User: The target is an acyl carrier protein from Pseudonocardiaceae: MSPSDDVERTLVQLIAKVSGTDPVALSAGRPLTGLSLRDELDIDSLAMVELTDEIENNYGLTIPEDGLHRLQTFGDVADYLRAAA

The starting binder is a nanobody: AVQLQASGGGFVQPGGSLRLSCAASGFVSGIKVEGWFRQAPGKEREFVSAIRLKSGRTYYADSVKGRFTISRDNSKNTVYLQMNSLRAEDTATYYCAARSLDPLRNRYHRYWGQGTQVTVSS

Backbone model:
């Protein structure tokens, strides 16, 4: 399994955990990269705080608060994580 | 379940201050994040501030940075929002919210408190 596949799989699990949905249902029949965290994945601002913490713990990194504005889609987060590796 | 009780709203002149409180009860050990949202009449509810309970890390909407401070008293399971330098645009119903981790399903759930009205008017 490639590293990019691992990042996307992990991110699906974390988003499902935070949004309270089934990971399989979250990704069902659609590409994930362009999905809006807020509008399509139900990650509001409070949930984004939780998602940030889950990501930081999983990858051992710190996401700056002022950088959160750039993380609007699933793909944005996945790209950030790949670059931070 | 988690119950949240928000209080501390009122009428204040521009430039004034208020402190909001949000007391949590019920299954409080699962709460990981608490925060404040606000909604003015005819507008969408917007994020104001949040605090992570374990680390104490805080988050603020740009419109309130430098004027509002969120804090928590762990012994009382109560989150505070200190609002200074209030402006007419801060007029809204303020809601506290909490997100709790359900350990059985490994999923978060969101809880809302009743609103408390803040009115800033000269």
């Amino acid at each position: 399994m490639s590293p990019s596949d691992d990042v996307e799989r992990t991110l699906v699990q974390l988003i499902a955990k935070v949004s309270g949905t089934d990971p399989v249902a979250l990704s069902a029949g659609r590409p994930l990269t362009g999905l809006s965290l807020r509008d399509e994945l139900d990650i509001d601002s409070l949930a984004m705080v939780e998602l940030t913490d889950e990501i930081e713990n999983n990858y051992g990194l710190t996401i700056p608060e002022d950088g959160l504005h750039r993380l609007q889609t699933f793909g944005d987060v996945a790209d950030y994580l790949r670059a931070a590796a | 379940a988690v119950q949240l009780q928000a209080s501390g709203g009122g009428f204040v002149q521009p430039g004034g201050s208020l402190r909001l409180s949000c007391a949590a009860s019920g299954f409080v050990s699962g709460i990981k994040v608490e925060g404040w949202f606000r909604q003015a009449p005819g507008k969408e509810r917007e994020f104001v501030s949040a605090i992570r309970l374990k680390s104490g890390r805080t988050y603020y909407a740009d419109s309130v940075k430098g004027r509002f401070t969120i804090s928590r008293d762990n012994s009382k399971n109560t989150v505070y929002l200190q609002m200074n330098s209030l402006r007419a645009e801060d007029t809204a119903t303020y809601y506290c919210a909490a997100r709790s981790l359900d350990p059985l399903r490994n999923r978060y759930h969101r809880y809302w408190g009743q609103g408390t009205q803040v009115t800033v008017s000269s």

Where do they meet?

Advisor: All structures and binding effects here are computational predictions, not measurements. Numbering is sequential along each chain, with no antibody scheme.

The site centers on an acidic target helix that exposes hydrophobic Leu46 and Val49. Binder Val33 touches both, Phe37 meets Leu46, and Tyr59 meets Val49. Around them, binder Arg52, Arg57, Arg99 and Arg110 form salt bridges with target Asp53, Glu56, Glu50 and Asp44, respectively. The binder's CDR3 loop also reaches the target stretch from Lys17 to Thr21.

User: What does Arg99→Ile in the binder do to binding?

Advisor: Predicted binding holds steady, so the starting design remains the current lead. In CDR3, isoleucine keeps the packing against target Leu46 and Ala47 but gives up the Glu50 salt bridge and a hydrogen bond to the Val18 backbone. Binder Tyr108 gains a hydrogen bond to Glu50, which may compensate.

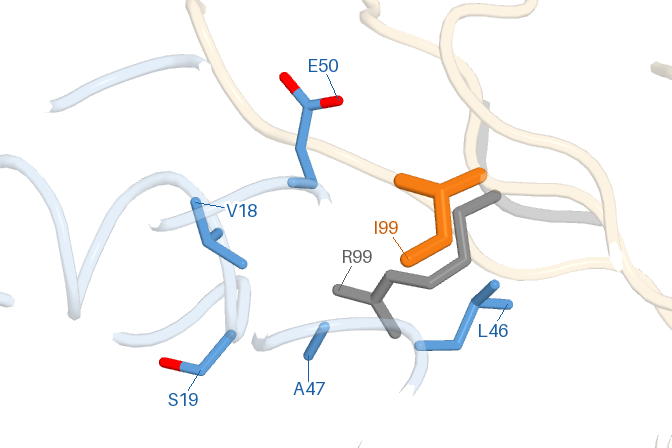
Arg99→Ile, with the old side chain gray, the new one orange, and target residues including Val18, Leu46 and Glu50 blue. Only one of the repeated predictions is pictured each time, with dashes for its possible hydrogen bonds; a bond that most other predictions lack is treated as absent in the text.

User: Where does Tyr59→Arg/Asn106→Ser stand relative to the current lead?

Advisor: Behind it in predicted binding, and it is dropped. In the lead, Tyr59 of CDR2 lies against target Val49, Glu65 and Leu68, while Asn106 of CDR3 touches Lys17. The new design cannot be placed reliably, so lost aromatic packing is only a possible cause.

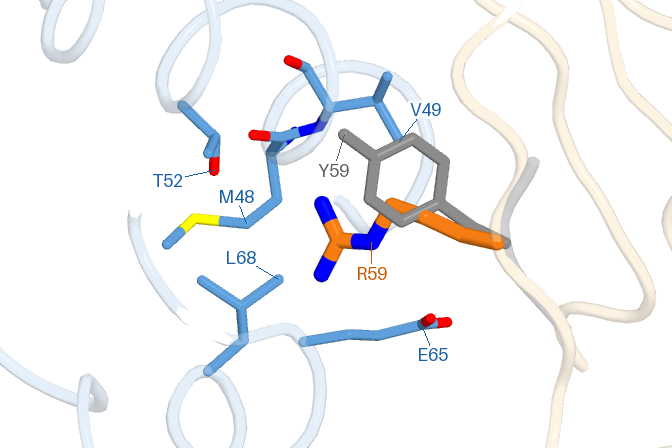
Tyr59→Arg beside target Val49, Glu65 and Leu68.

User: Is the Leu101→Tyr design predicted to bind more strongly?

Advisor: Yes, it is, and it becomes the current lead. Both side chains at this CDR3 position rest on target Lys17, but a ring may suit lysine's long, positively charged side chain better. Binder Arg110 also gains a salt bridge to target Asp42, and Arg107 moves its hydrogen bond from the backbone of target Thr21 to that of Gly20.

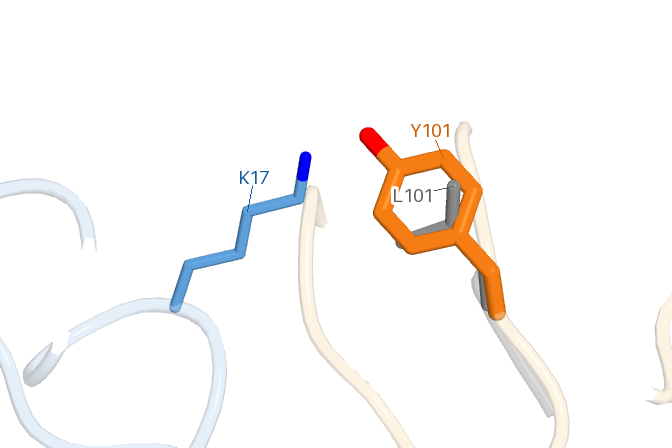
Leu101→Tyr beside target Lys17.

User: What does Arg107→Leu do to affinity?

Advisor: It leaves predicted affinity about the same, and the lead keeps arginine. Leucine at this CDR3 position still touches target Gly20 but loses the hydrogen bond to its backbone, and binder Arg52 slips off target Val49. Neither contact seems essential in this setting.

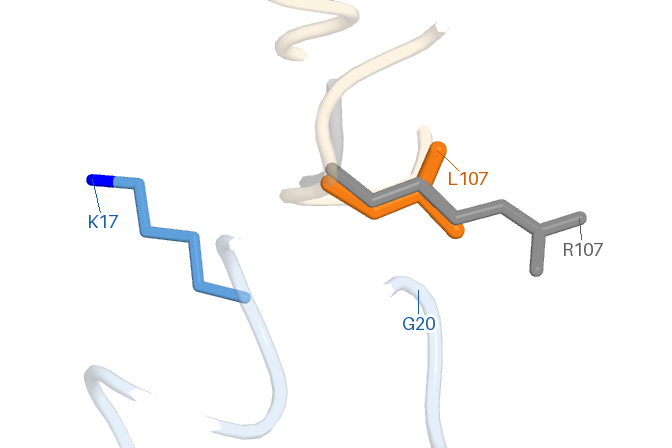
Arg107→Leu near target Lys17 and Gly20.

User: How does Val33→Ala affect binding?

Advisor: It weakens predicted binding and is set aside. Valine in CDR1 spans target Leu46, Val49 and Glu50. Alanine reaches only Glu50, adding a hydrogen bond from its own backbone, and probably leaves the hydrophobic patch less covered. Binder Tyr108 gains a bond to Glu50, but Arg99 loses its salt bridge there and Arg52 loses a hydrogen bond to target Thr52.

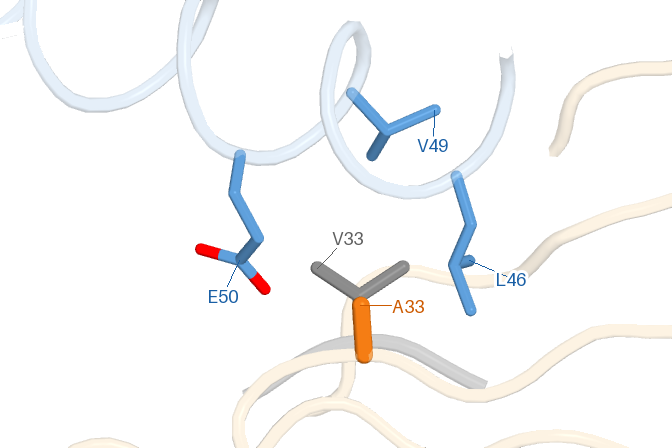
Val33→Ala with target Leu46, Val49 and Glu50.

User: Where does Ala98→Leu/Arg99→Tyr/Tyr108→Lys stand against the lead?

Advisor: Far behind in predicted binding, so the lead stays. Of these CDR3 residues, Ala98 only grazes target Leu46, whereas Arg99 pairs with Glu50, and Tyr108 lies across Lys17, Val18 and Glu50 while bonding to Glu54. Replacing two well-connected residues may be costly, but no dependable structure emerges to show it.

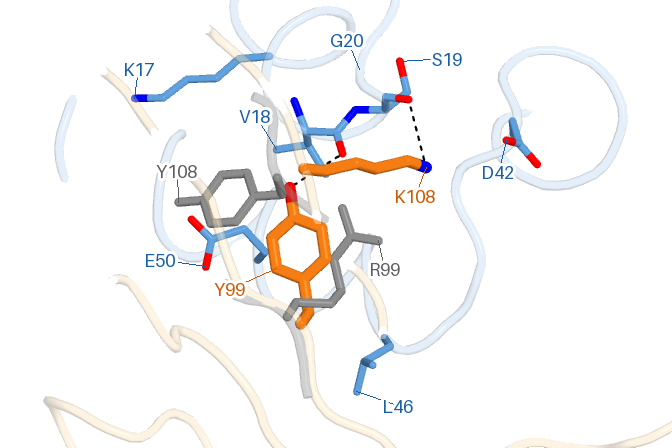
Tyr108→Lys and Arg99→Tyr among target Lys17, Val18, Leu46 and Glu50.

User: Is Gly35→Tyr/Arg52→Lys/Tyr101→Asn expected to bind more strongly?

Advisor: No, it is expected to bind far more weakly and is discarded. In the lead, Gly35 of CDR1 sits just within reach of target Leu46, Arg52 of CDR2 engages Val49, Thr52, Asp53 and Glu56, and Tyr101 covers Lys17. Tyrosine in place of glycine might crowd the interface, but the new arrangement is uncertain and the replacements cannot be separated.

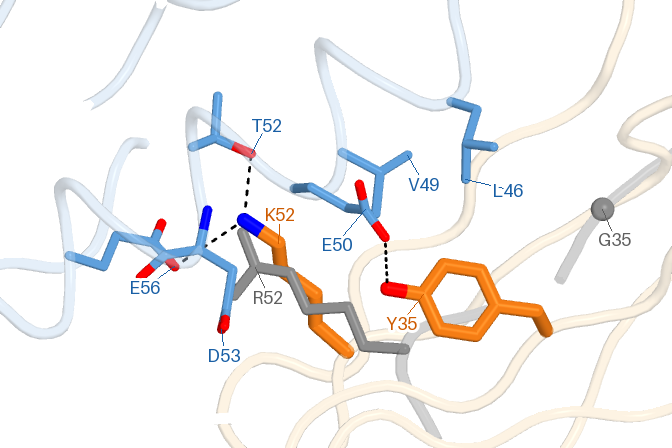
Arg52→Lys and Gly35→Tyr near target Leu46, Val49, Asp53 and Glu56.

User: What happens to affinity with Arg52→Gly/Tyr59→Thr/Arg110→Ser?

Advisor: Computed affinity falls, and the lead is unchanged. Gly52 and Thr59 only brush the surface around target Val49, and Ser110 in CDR3 loses the salt bridges to Asp42 and Asp44. Binder Tyr108 also loses its backbone bond to target Lys17. Binder Ser55 and Arg57 pick up target Asp53, apparently too little to offset these losses.

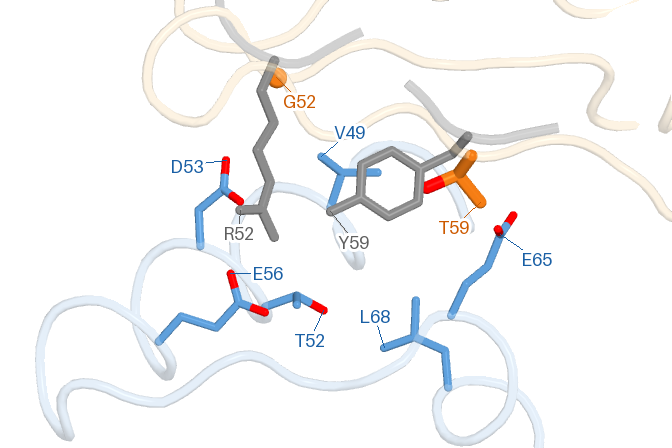
Arg52→Gly and Tyr59→Thr with target Val49, Asp53, Glu65 and Leu68.

User: What does Val33→Met/Arg99→Leu do to binding?

Advisor: It weakens modelled binding, so neither is kept. Met33 retains only target Val49, while Leu99 touches Leu46 and Glu50 without arginine's polar bonds. Binder Arg52 loses target Val49 and Thr52, and Arg110 loses Asp42. New contacts appear, including a salt bridge from binder Glu44 to target Arg38, but the central fit seems poorer.

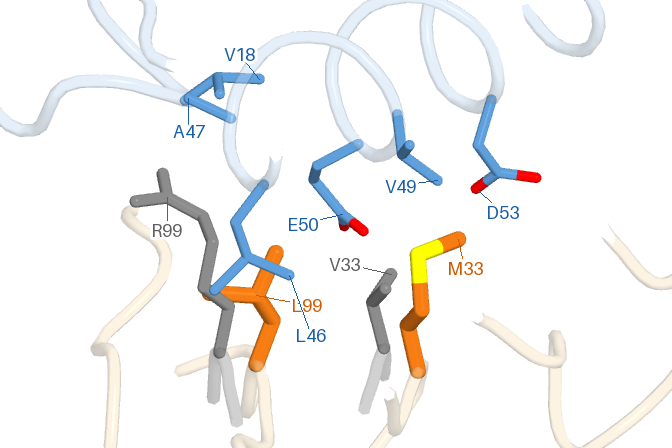
Arg99→Leu and Val33→Met beside target Leu46, Val49 and Glu50.

User: How does Arg52→Ile/Arg99→Ile/Arg110→Gln compare with the lead?

Advisor: It is far ahead in predicted binding and becomes the current lead, with Tyr101 retained. Ile52 keeps the packing on target Val49 and Asp53, Ile99 keeps Leu46, Ala47 and Glu50, and Gln110 hydrogen-bonds to Asp44. The salt bridges at all three positions disappear. Meanwhile, binder Phe37 gains contact with target Asp44, Ala50 meets Val49, and Tyr108 bonds to Glu50.

Smaller side chains may let the helix sit more snugly, provided they still reach it, as Gly52 hardly does. No single replacement can take the credit.

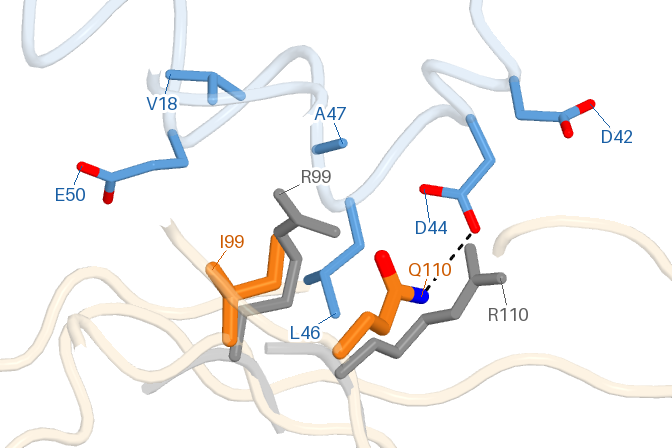
Arg99→Ile and Arg110→Gln near target Asp42, Asp44, Leu46 and Glu50.

User: Is Arg107→Leu predicted to strengthen binding in this lead?

Advisor: No, predicted binding is far weaker, and arginine stays. Leucine cannot make arginine's hydrogen bond to the target Gly20 backbone, but without a trustworthy placement the size of the drop is unexplained. The same replacement is neutral in the earlier lead, so tolerance can depend on the rest of the binder.

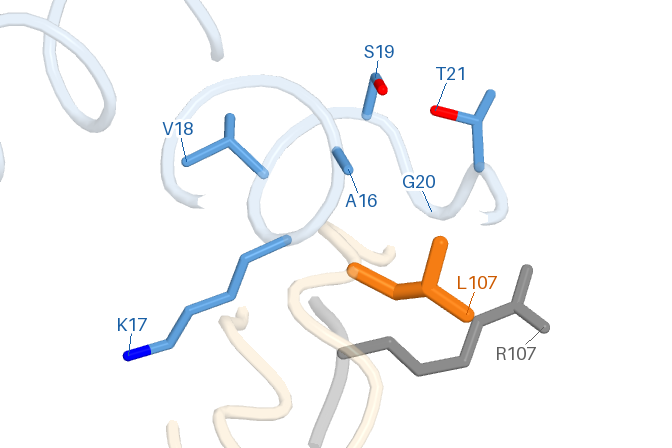
Arg107→Leu, laid onto the earlier design's pose, near target Lys17, Gly20 and Thr21.

User: What does Val33→Arg do to affinity?

Advisor: It sharply reduces predicted affinity and is rejected. Valine fits against target Leu46, Val49 and Glu50, while the arginine design has no clear binding geometry. A long, charged side chain probably suits this partly hydrophobic spot poorly, despite the nearby acid.

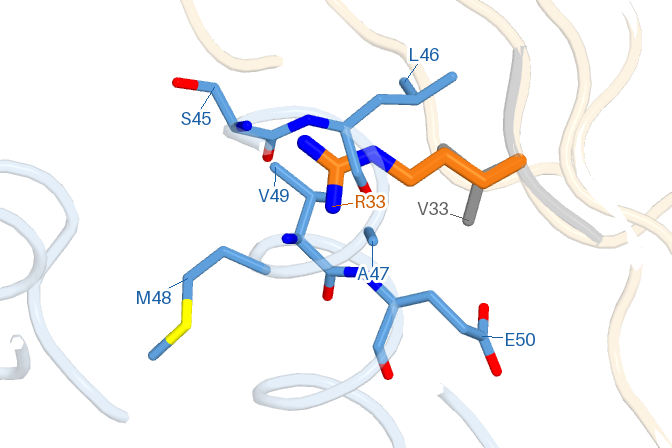
Val33→Arg, laid onto the earlier design's pose, with target Leu46, Val49 and Glu50.

User: How does Ile52→Met/Tyr59→Arg/Asn106→Ser affect binding?

Advisor: It greatly weakens computed binding, so the lead holds. Binder Ile52 and Tyr59 both cover target Val49 in the lead, while Asn106 scarcely reaches Lys17. Disturbing that cover is a plausible cause, though the new contacts cannot be established.

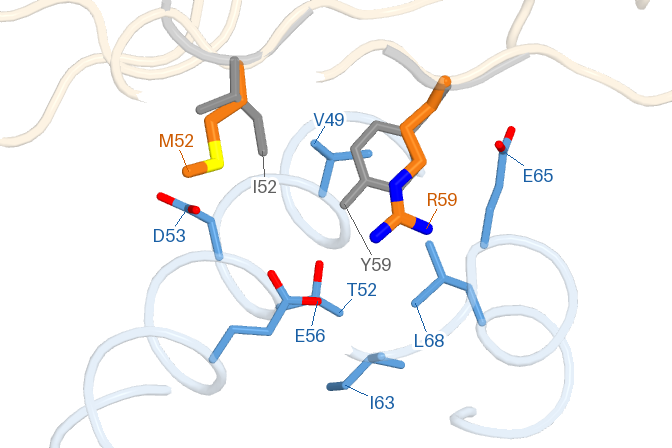
Tyr59→Arg and Ile52→Met, laid onto the earlier design's pose, near target Val49, Asp53 and Glu65.

User: Where does Val33→Ile/Tyr59→Lys/Ala97→Ile stand?

Advisor: Far behind the lead in predicted binding, and it is not kept. It enlarges Val33, which touches target Leu46, and Ala97 of CDR3, which skims it. It also removes the ring lying on target Val49 and Leu68. Crowding or lost packing could contribute, but the modelled complex is too uncertain to say.

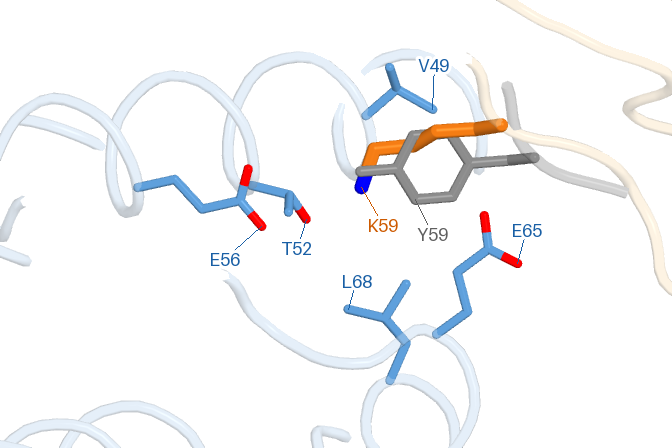
Tyr59→Lys beside target Val49, Glu65 and Leu68.

User: Is Arg107→His/Gln110→Arg predicted to bind more strongly?

Advisor: No, the prediction is much weaker binding, and the lead stands. His107 touches target Lys17 and Gly20 but lacks the hydrogen bond to Gly20. Arg110 restores a salt bridge to target Asp44, while binder Phe37 loses contact with that residue. Either replacement could be responsible.

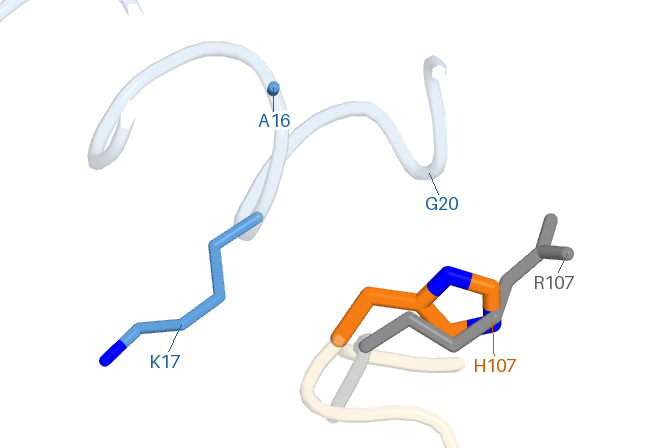
Arg107→His near target Ala16, Lys17 and Gly20.

User: What does Ile99→Arg/Tyr108→Phe do to affinity?

Advisor: It raises predicted affinity, making this the current lead. Arg99 regains its salt bridge to target Glu50 and its bond to the Val18 backbone. Phe108 keeps tyrosine's packing and the backbone bond to target Lys17, but loses the hydroxyl's bonds to Glu50 and Glu54. Binder Val33 also loses target Val49. Arginine may take over from the hydroxyl as Glu50's partner, though neither replacement is tested alone here.

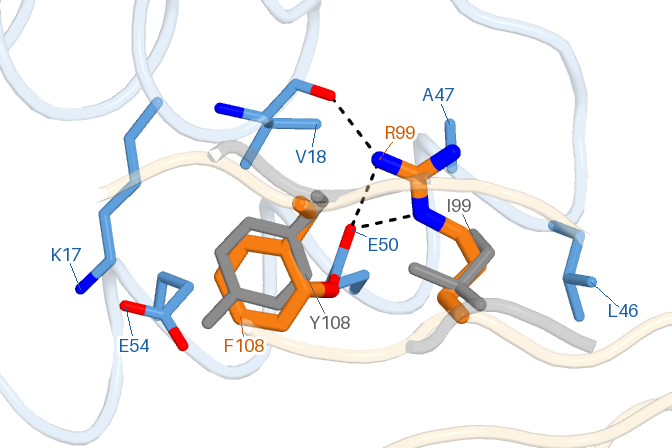
Tyr108→Phe and Ile99→Arg among target Lys17, Val18, Glu50 and Glu54.

User: Which design is best overall?

Advisor: This last lead, which is predicted to bind far better than the start and has a confidently modelled interface. It carries Arg52→Ile/Leu101→Tyr/Tyr108→Phe/Arg110→Gln, with position 99 back at arginine.

Its sequence is: AVQLQASGGGFVQPGGSLRLSCAASGFVSGIKVEGWFRQAPGKEREFVSAIILKSGRTYYADSVKGRFTISRDNSKNTVYLQMNSLRAEDTATYYCAARSYDPLRNRFHQYWGQGTQVTVSS

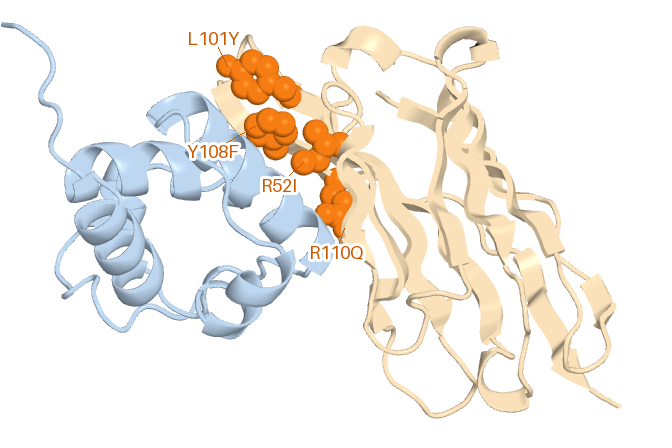
The final complex, with the target pale blue, the binder pale orange, and side chains that differ from the start as orange spheres.

User: What does this target want from a binder?

Advisor: The predictions favor close hydrophobic cover over target Leu46 and Val49, supplied by binder Val33, Phe37, Ala50, Ile52 and Tyr59. Beside target Lys17, they favor aromatic rings at binder positions 101 and 108.

They favor charge selectively, even on this acidic surface. The best design keeps binder Arg57 at target Glu56, Arg99 at Glu50 and Arg107 at Gly20, but uses isoleucine beside Asp53 and neutral Gln110 at Asp44.

They argue against shrinking or enlarging Val33, replacing Tyr59, and assuming that Arg107 is dispensable. Designs with added bulk at binder positions 35, 97 or 98 also fare poorly, although that evidence, like the evidence for Tyr59, comes only from combined replacements.